User: The target is the Ruminobacter UPF0235 protein SAMN02910344_00440, and the site is a helix near its C-terminus with the neighboring loops.

Target sequence: MEPLVVKDGRIIINVTVVPKSSRDSIVGILGDTVKVAVTAPPVDGKANAYVCKFLAGEFKTAKSNVSILKGETSKHKTIEIKDFRNVPALLKVYVDKSE

Starting nanobody: EVQLVESGGGLVQPGRSLTLSCAASGFTISDYALGWYRQAPGKQRELVAAIADDVTNYADSVKGRFTISRDNAKNSIYLQMNSLRPEDTALYYCAAKLIINGRLESYWGQGTQVTVSS

Predicted structure:
Amino acid sequence: MEPLVVKDGRIIINVTVVPKSSRDSIVGILGDTVKVAVTAPPVDGKANAYVCKFLAGEFKTAKSNVSILKGETSKHKTIEIKDFRNVPALLKVYVDKSE
Amino acid sequence: EVQLVESGGGLVQPGRSLTLSCAASGFTISDYALGWYRQAPGKQRELVAAIADDVTNYADSVKGRFTISRDNAKNSIYLQMNSLRPEDTALYYCAAKLIINGRLESYWGQGTQVTVSS
């Protein structure tokens, strides 16, 4: 399973979220997920909102174009990113096509 | 006509070094995310090393031993492999990836075999 795939002009990204971090960042690849650190506390809705807002900025798209498909209550999430205008340099090589 | 051609593979003893080369033709590598992948028999292909926008990334199993580089003037990508281990035995591929307008454009080489055995 690739951590990022392109499907119909959108990114499907599998992340592992680390809340209560010192800063928001894409940390690296952890297995078949992208490790994303956020400063938000580990309460259900707050961490999710922070992750989506952070990814919208990194991929240069609107917050409304970033949504959680799976794992709303889990640190392991599947996220959809539509109408993106950038892929972070660290992640570009990990992008593949959907099987 | 687009091609990526790997070279430099071979049979080496554990602890030795190899340098893999990947020559690109039919496109300019400077705009692409570039990577080396490997596939051992019976295993899935895995990313070994990558470079995009001067940011490098490595699989944990090769950090400190392998170095990816590129030479845009020669349109070529390199992998320096030091302190080779038997578990590094695999077919090594280079790849180039570009994302334009939400679409992935990717090119792959045919691979070069690296065998690490005593």

How should I read the comparisons?

Reply: Structures and outcomes alike are computed from models of the interface, not measured. Each variant is compared with the current lead, initially the starting nanobody. Substitutions are always in the nanobody, and numbering is sequential along each chain.

User: What about leucine in place of Val55 and glutamate in place of Lys97?

Reply: Val55 in CDR2 touches target Ala89, while Lys97 in CDR3 hydrogen-bonds to the backbone of target Val93 and Val95. Predicted binding is far weaker, with no reliable pose. Glutamate probably cannot replace lysine as a donor to backbone carbonyls.

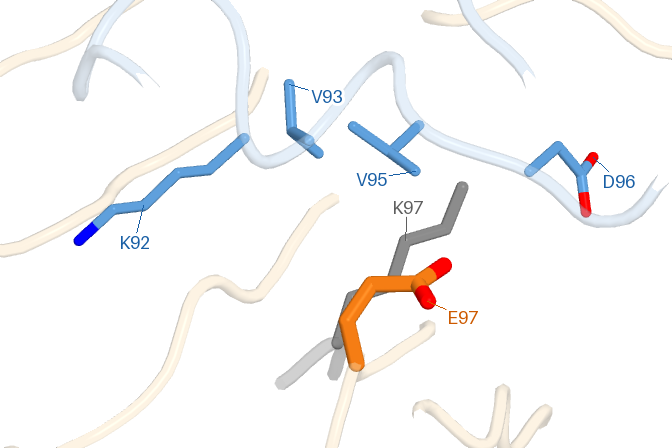
Glutamate (orange) in place of Lys97 (gray), overlaid on the earlier pose near target Val93 and Val95 (blue). Throughout, dashed lines are the polar contacts of just the one model drawn; the description keeps to bonds found in a majority of the models.

User: Leucine in place of Asn57, with methionine in place of Ile99?

Reply: Asn57 touches target Leu90 and hydrogen-bonds to Tyr94; Ile99 nestles against target Phe84, Val87 and Val95. This is expected to be a weaker binder. Its placement is uncertain, but flexible methionine may fill that hydrophobic patch less snugly.

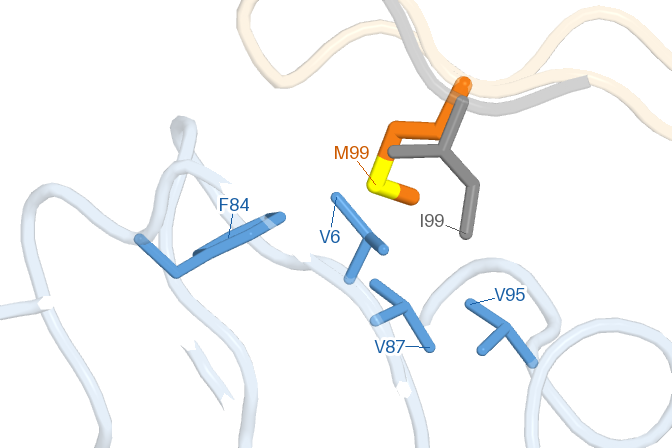
Methionine in place of Ile99, overlaid near target Phe84, Val87 and Val95.

User: Methionine in place of Gly102 and tryptophan in place of Leu104?

Reply: In CDR3, Gly102 grazes target Val6, Gly9 and Phe84, and Leu104 rests against target Asp96 and Lys97. The pair is predicted to destabilize the complex greatly. No dependable pose emerges; tryptophan may be too bulky.

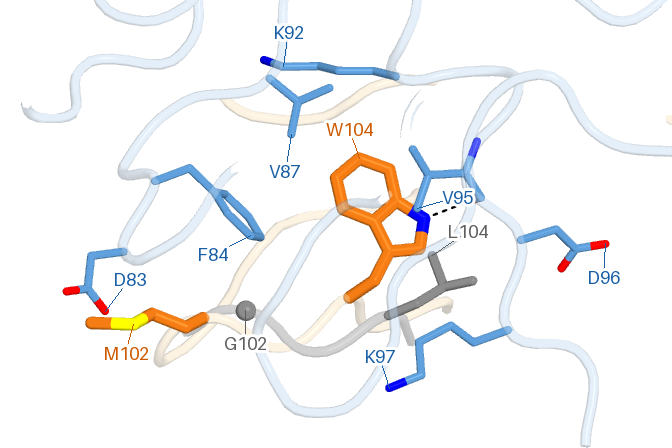
Methionine and tryptophan in place of Gly102 and Leu104, near target Phe84 and Asp96.

User: Threonine in place of Val55, with arginine in place of Gly102?

Reply: Val55 meets target Ala89, and Gly102 only skims the surface. Predicted binding is about the same, so the current lead stays. Arg102 lies against target Gly9, Asp83 and Phe84, hydrogen-bonding to the Phe84 backbone, but Thr55 nearly loses Ala89. These effects may cancel.

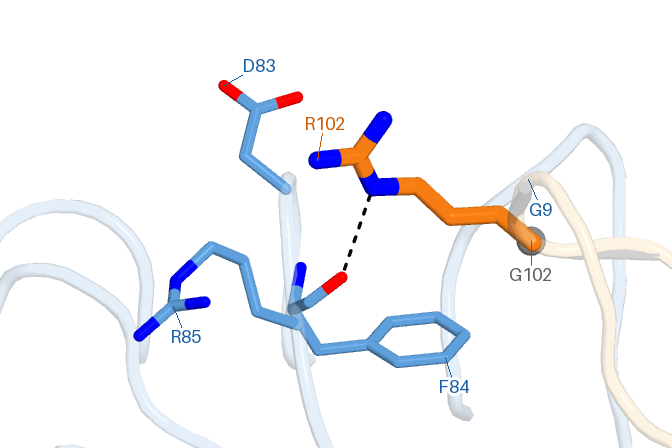
Arginine in place of Gly102, near target Gly9, Asp83 and Phe84.

User: Valine in place of Ala33 and arginine in place of Ala52?

Reply: Both alanines touch target Lys92, and Ala33 in CDR1 also meets target Val93. Predicted binding is weaker. The pose is unresolved, though crowding or repulsion between arginine and Lys92 is plausible.

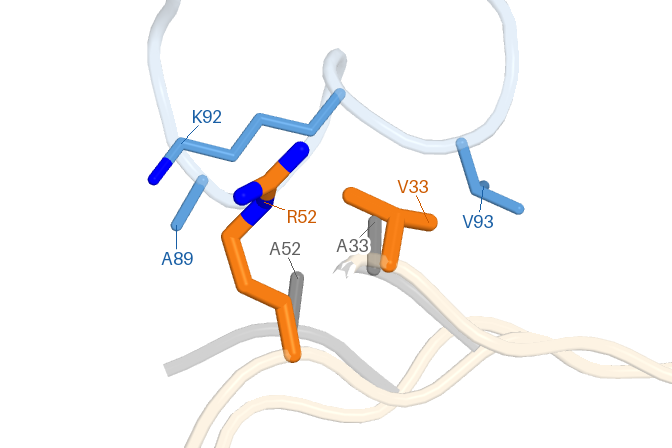
Valine and arginine in place of Ala33 and Ala52, overlaid near target Lys92 and Val93.

User: Arginine in place of Gly102, with lysine in place of Ser106?

Reply: Gly102 makes only glancing contact, and Ser106 has no steady partner. Predicted binding is stronger, and this becomes the current lead. Arg102 repeats its earlier contacts, Leu104 adds target Val95, and Lys106 forms a salt bridge with target Asp96. Broader packing and complementary charge may both contribute.

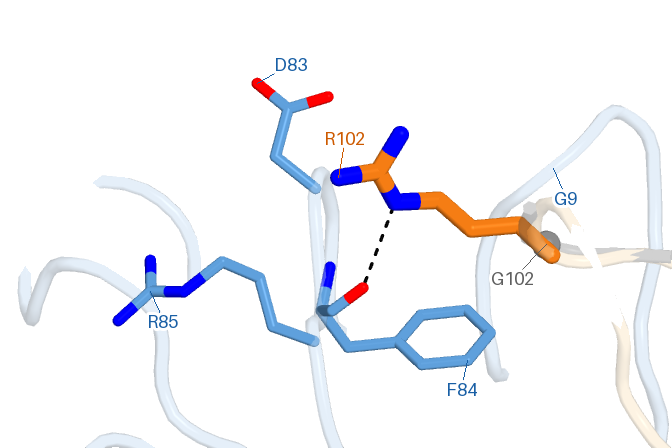
Arginine in place of Gly102, beside target Gly9, Asp83 and Phe84.

User: Methionine in place of Leu34 and glutamate in place of Lys106?

Reply: Leu34 brushes target Val93, while Lys106 pairs with target Asp96. The variant is expected to be a weaker binder. Met34 remains marginal, and Ala52 loses target Lys92. Glu106 puts a negative charge beside Asp96, the likeliest cause.

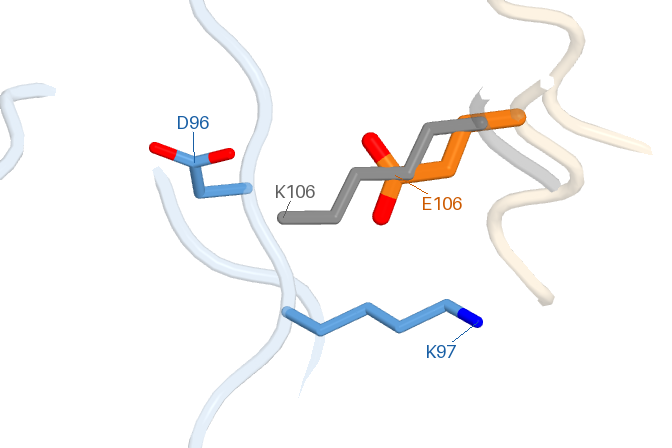
Glutamate in place of Lys106, near target Asp96 and Lys97.

User: Phenylalanine in place of Gly35 and leucine in place of Ala50?

Reply: Both face target Val93, with Gly35 just grazing it. Predicted binding is much weaker, without a trustworthy pose. Larger side chains probably fill the space Val93 needs.

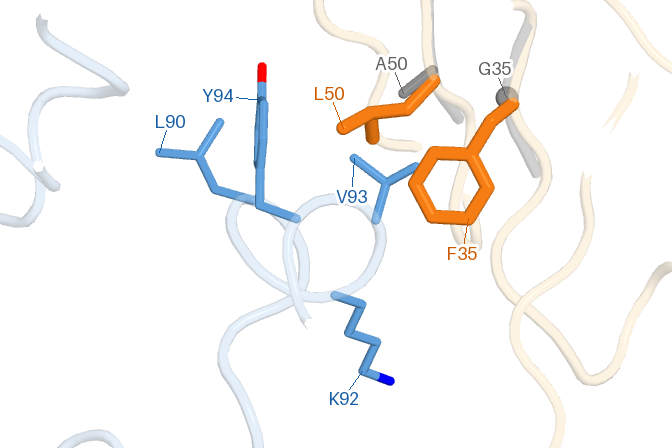
Phenylalanine and leucine in place of Gly35 and Ala50, overlaid near target Val93.

User: Tyrosine in place of both Ala52 and Asn57?

Reply: Ala52 touches target Lys92; Asn57 now contacts target Leu90 and hydrogen-bonds to its backbone. This is predicted to destabilize the complex severely. Tyr52 reaches target Ala89 and hydrogen-bonds to Lys92, and Tyr57 meets target Tyr94. However, framework Tyr37 and Leu47 lose their interactions with target Val93, suggesting that the rings displace the helix.

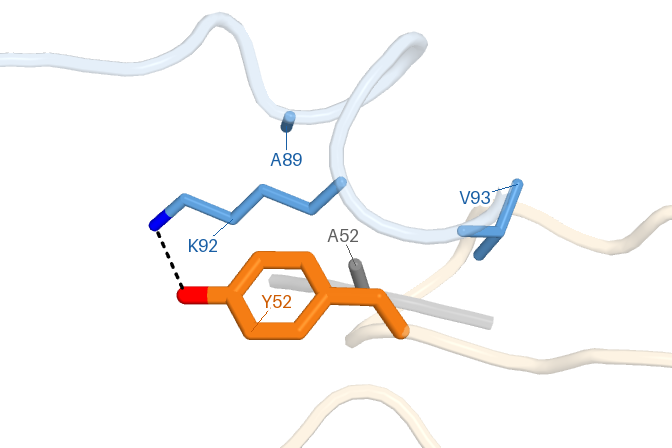
Tyrosine in place of Ala52, near target Ala89, Lys92 and Val93.

User: Isoleucine in place of both Val55 and Glu105?

Reply: Val55 now touches target Ala89 and Leu90, while Glu105 has no consistent contact. Predicted binding is essentially unchanged, and neither substitution is kept. Ile55 only grazes Ala89 and Ile105 finds no partner, so little extra surface seems to be buried.

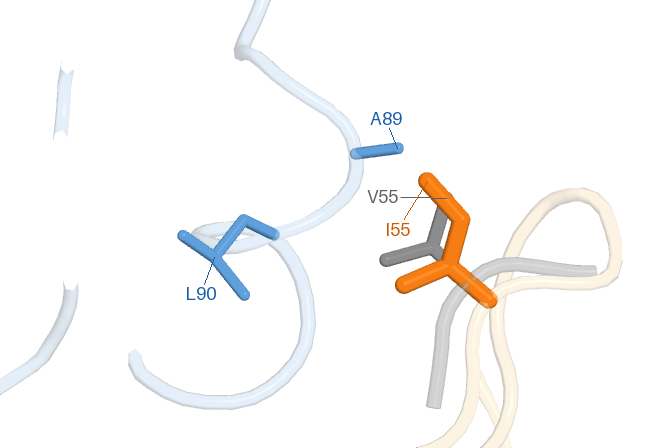
Isoleucine in place of Val55, near target Ala89 and Leu90.

User: Arginine in place of Ala33 and aspartate in place of Asn101?

Reply: Ala33 sits against target Lys92 and Val93; Asn101 lacks a steady partner. A far weaker binder is expected. The geometry is uncertain, but a long cation beside Lys92 is the likelier problem.

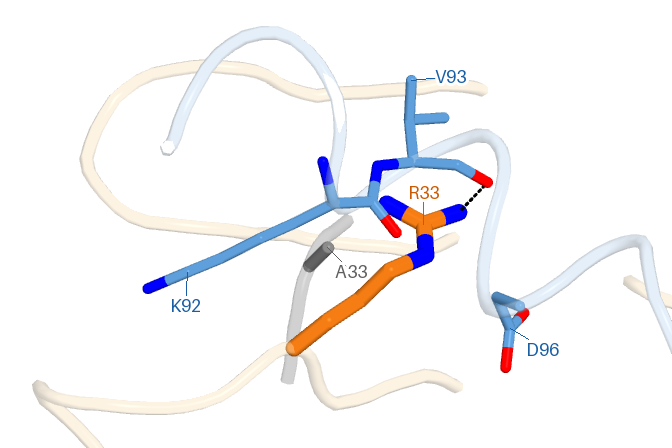
Arginine in place of Ala33, near target Lys92, Val93 and Asp96.

User: Serine in place of Asp53 and leucine in place of Arg102?

Reply: Asp53 touches target Ala89 and forms a salt bridge with Lys92; Arg102 covers target Gly9, Asp83 and Phe84. Predicted binding is far weaker, with no settled pose. Losing the salt bridge and arginine's hydrogen bond could each matter.

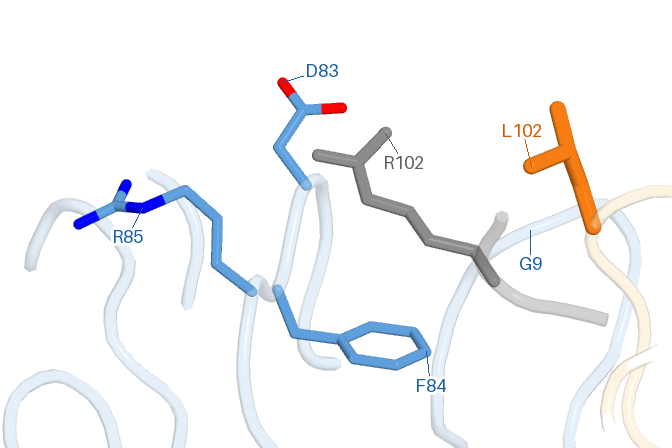
Leucine in place of Arg102, overlaid near target Gly9, Asp83 and Phe84.

User: Isoleucine in place of both Val55 and Asn57?

Reply: Both touch target Leu90, Asn57 also bonding to its backbone. The pair is predicted to stabilize the complex and is carried forward. Ile55 contacts target Ala89 and Leu90, while Ile57 spans target Leu90, Val93 and Tyr94. This hydrophobic coverage apparently outweighs losses elsewhere, including the hydrogen bond from nanobody Tyr37.

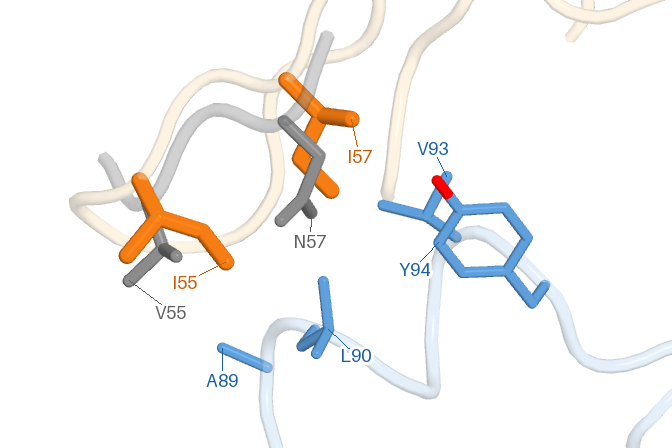
Isoleucines in place of Val55 and Asn57, near target Ala89, Leu90, Val93 and Tyr94.

User: Isoleucine in place of Ala33 and threonine in place of Ile55?

Reply: Ala33 touches target Lys92, and Ile55 covers target Ala89 and Leu90. Predicted binding is much weaker. Ile33 keeps Lys92, but Thr55 shifts to target Val93, which loses its hydrogen bond from nanobody Lys97. Although Arg102 gains a salt bridge with target Asp83, the helix seems less well seated.

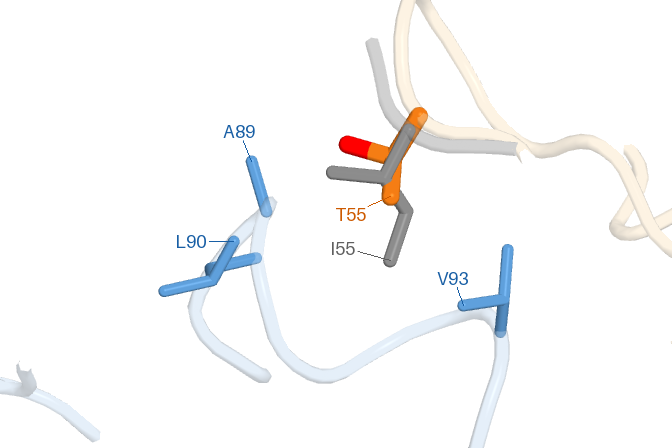
Threonine in place of Ile55, with the earlier binder overlaid on the new pose near target Ala89, Leu90 and Val93.

User: Tyrosine in place of Arg102 and serine in place of Arg103?

Reply: Arg102 lies on target Gly9, Asp83 and Phe84, while Arg103 scarcely reaches target Val6. This is expected to be a far weaker binder. With no reliable pose, the contacts don't explain why.

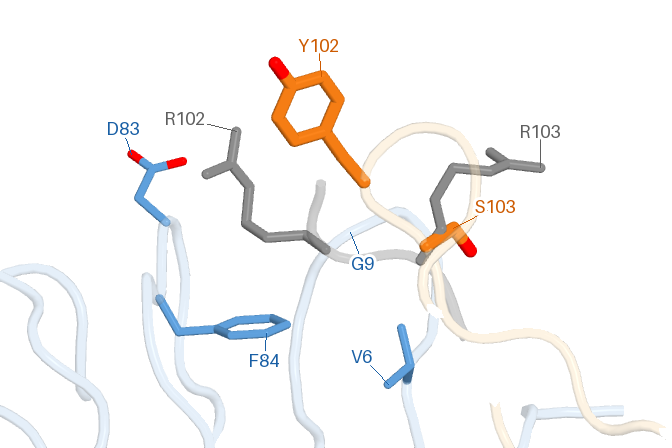
Tyrosine and serine in place of Arg102 and Arg103, overlaid near target Val6 and Phe84.

User: Valine in place of Ile99, with tyrosine in place of Arg102?

Reply: Ile99 meets target Phe84, Val87 and Val95, beside Arg102's patch. Predicted binding hardly changes, and the current lead stays. Both replacements keep the same partners. Tyrosine thus seems tolerable, which casts suspicion on Ser103 in the previous variant.

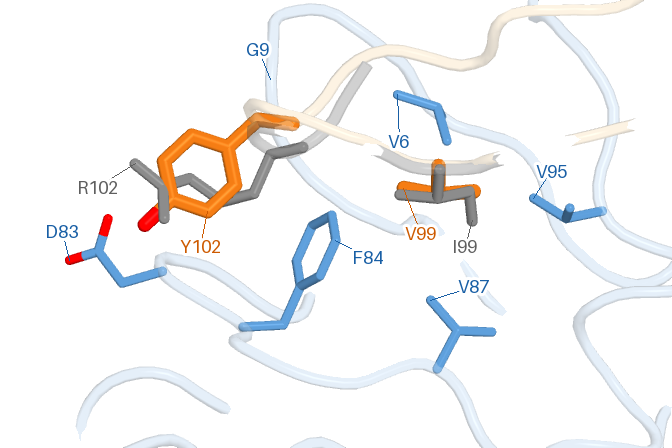
Valine and tyrosine in place of Ile99 and Arg102, near target Asp83, Phe84 and Val95.

User: Arginine in place of Ala33, with valine in place of Ile99?

Reply: Ala33 abuts target Lys92, and Ile99 occupies the hydrophobic patch. The combination is predicted to destabilize the complex sharply, leaving the pose undefined. Val99 is tolerated in the previous variant, whereas both Arg33 variants fare badly, so arginine is the probable cause.

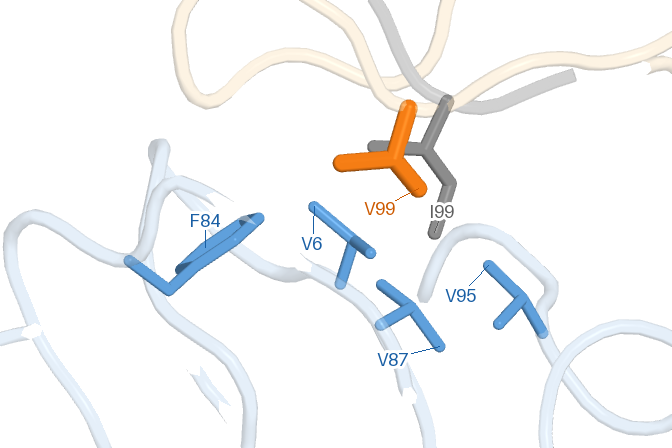
Valine in place of Ile99, near target Phe84, Val87 and Val95.

User: Isoleucine in place of Arg102 and lysine in place of Leu104?

Reply: Arg102 covers target Gly9, Asp83 and Phe84; Leu104 lines target Val95, Asp96 and Lys97. Predicted binding is far weaker, with no convincing pose. Isoleucine may lack the reach, and lysine may sacrifice nonpolar packing.

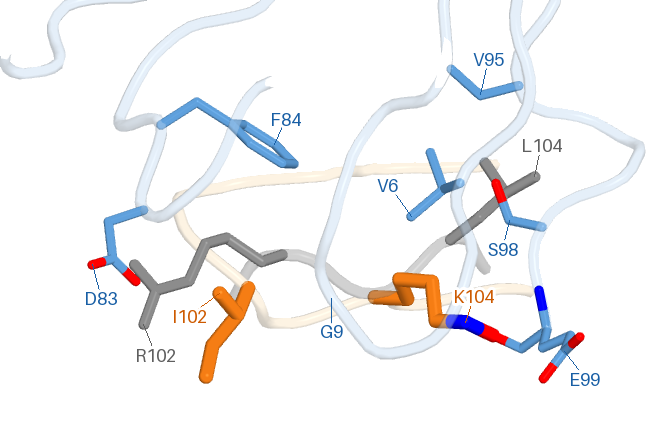
Isoleucine and lysine in place of Arg102 and Leu104, near target Phe84 and Val95.

User: Which design ranks best overall?

Reply: The one carrying Ile55, Ile57, Arg102 and Lys106. Its predicted binding is far stronger than the starting nanobody's, with moderate confidence in the modelled interface.

Final sequence: EVQLVESGGGLVQPGRSLTLSCAASGFTISDYALGWYRQAPGKQRELVAAIADDITIYADSVKGRFTISRDNAKNSIYLQMNSLRPEDTALYYCAAKLIINRRLEKYWGQGTQVTVSS

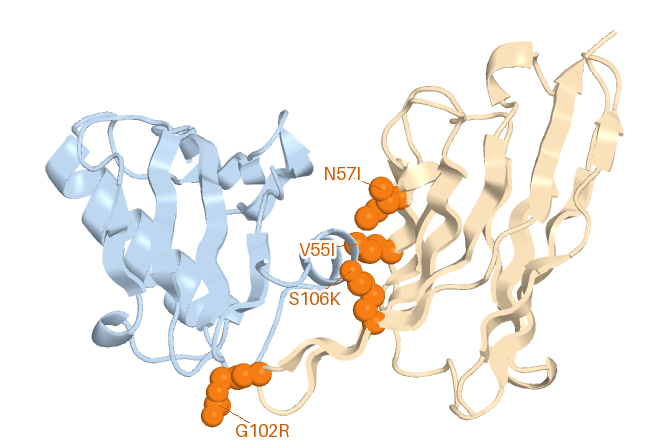
The final complex, with the target pale blue, the nanobody pale orange and substituted side chains as orange spheres.

User: What does this target want from a binder?

Reply: The predictions favor hydrophobic coverage of target Ala89, Leu90, Val93 and Tyr94 by nanobody Leu47, Ala50, Ile55 and Ile57. In CDR3, they favor isoleucine or valine at 99, leucine at 104, and arginine or possibly tyrosine at 102. Polar anchors complete the interface: nanobody Asp53 pairs with target Lys92, nanobody Lys106 with target Asp96, and nanobody Lys97 with the target backbone.

They disfavor bulk at nanobody positions 33, 35, 50 and 52, and negative charge at 97 or 106. Because the substitutions come in pairs, each single-position preference remains an inference.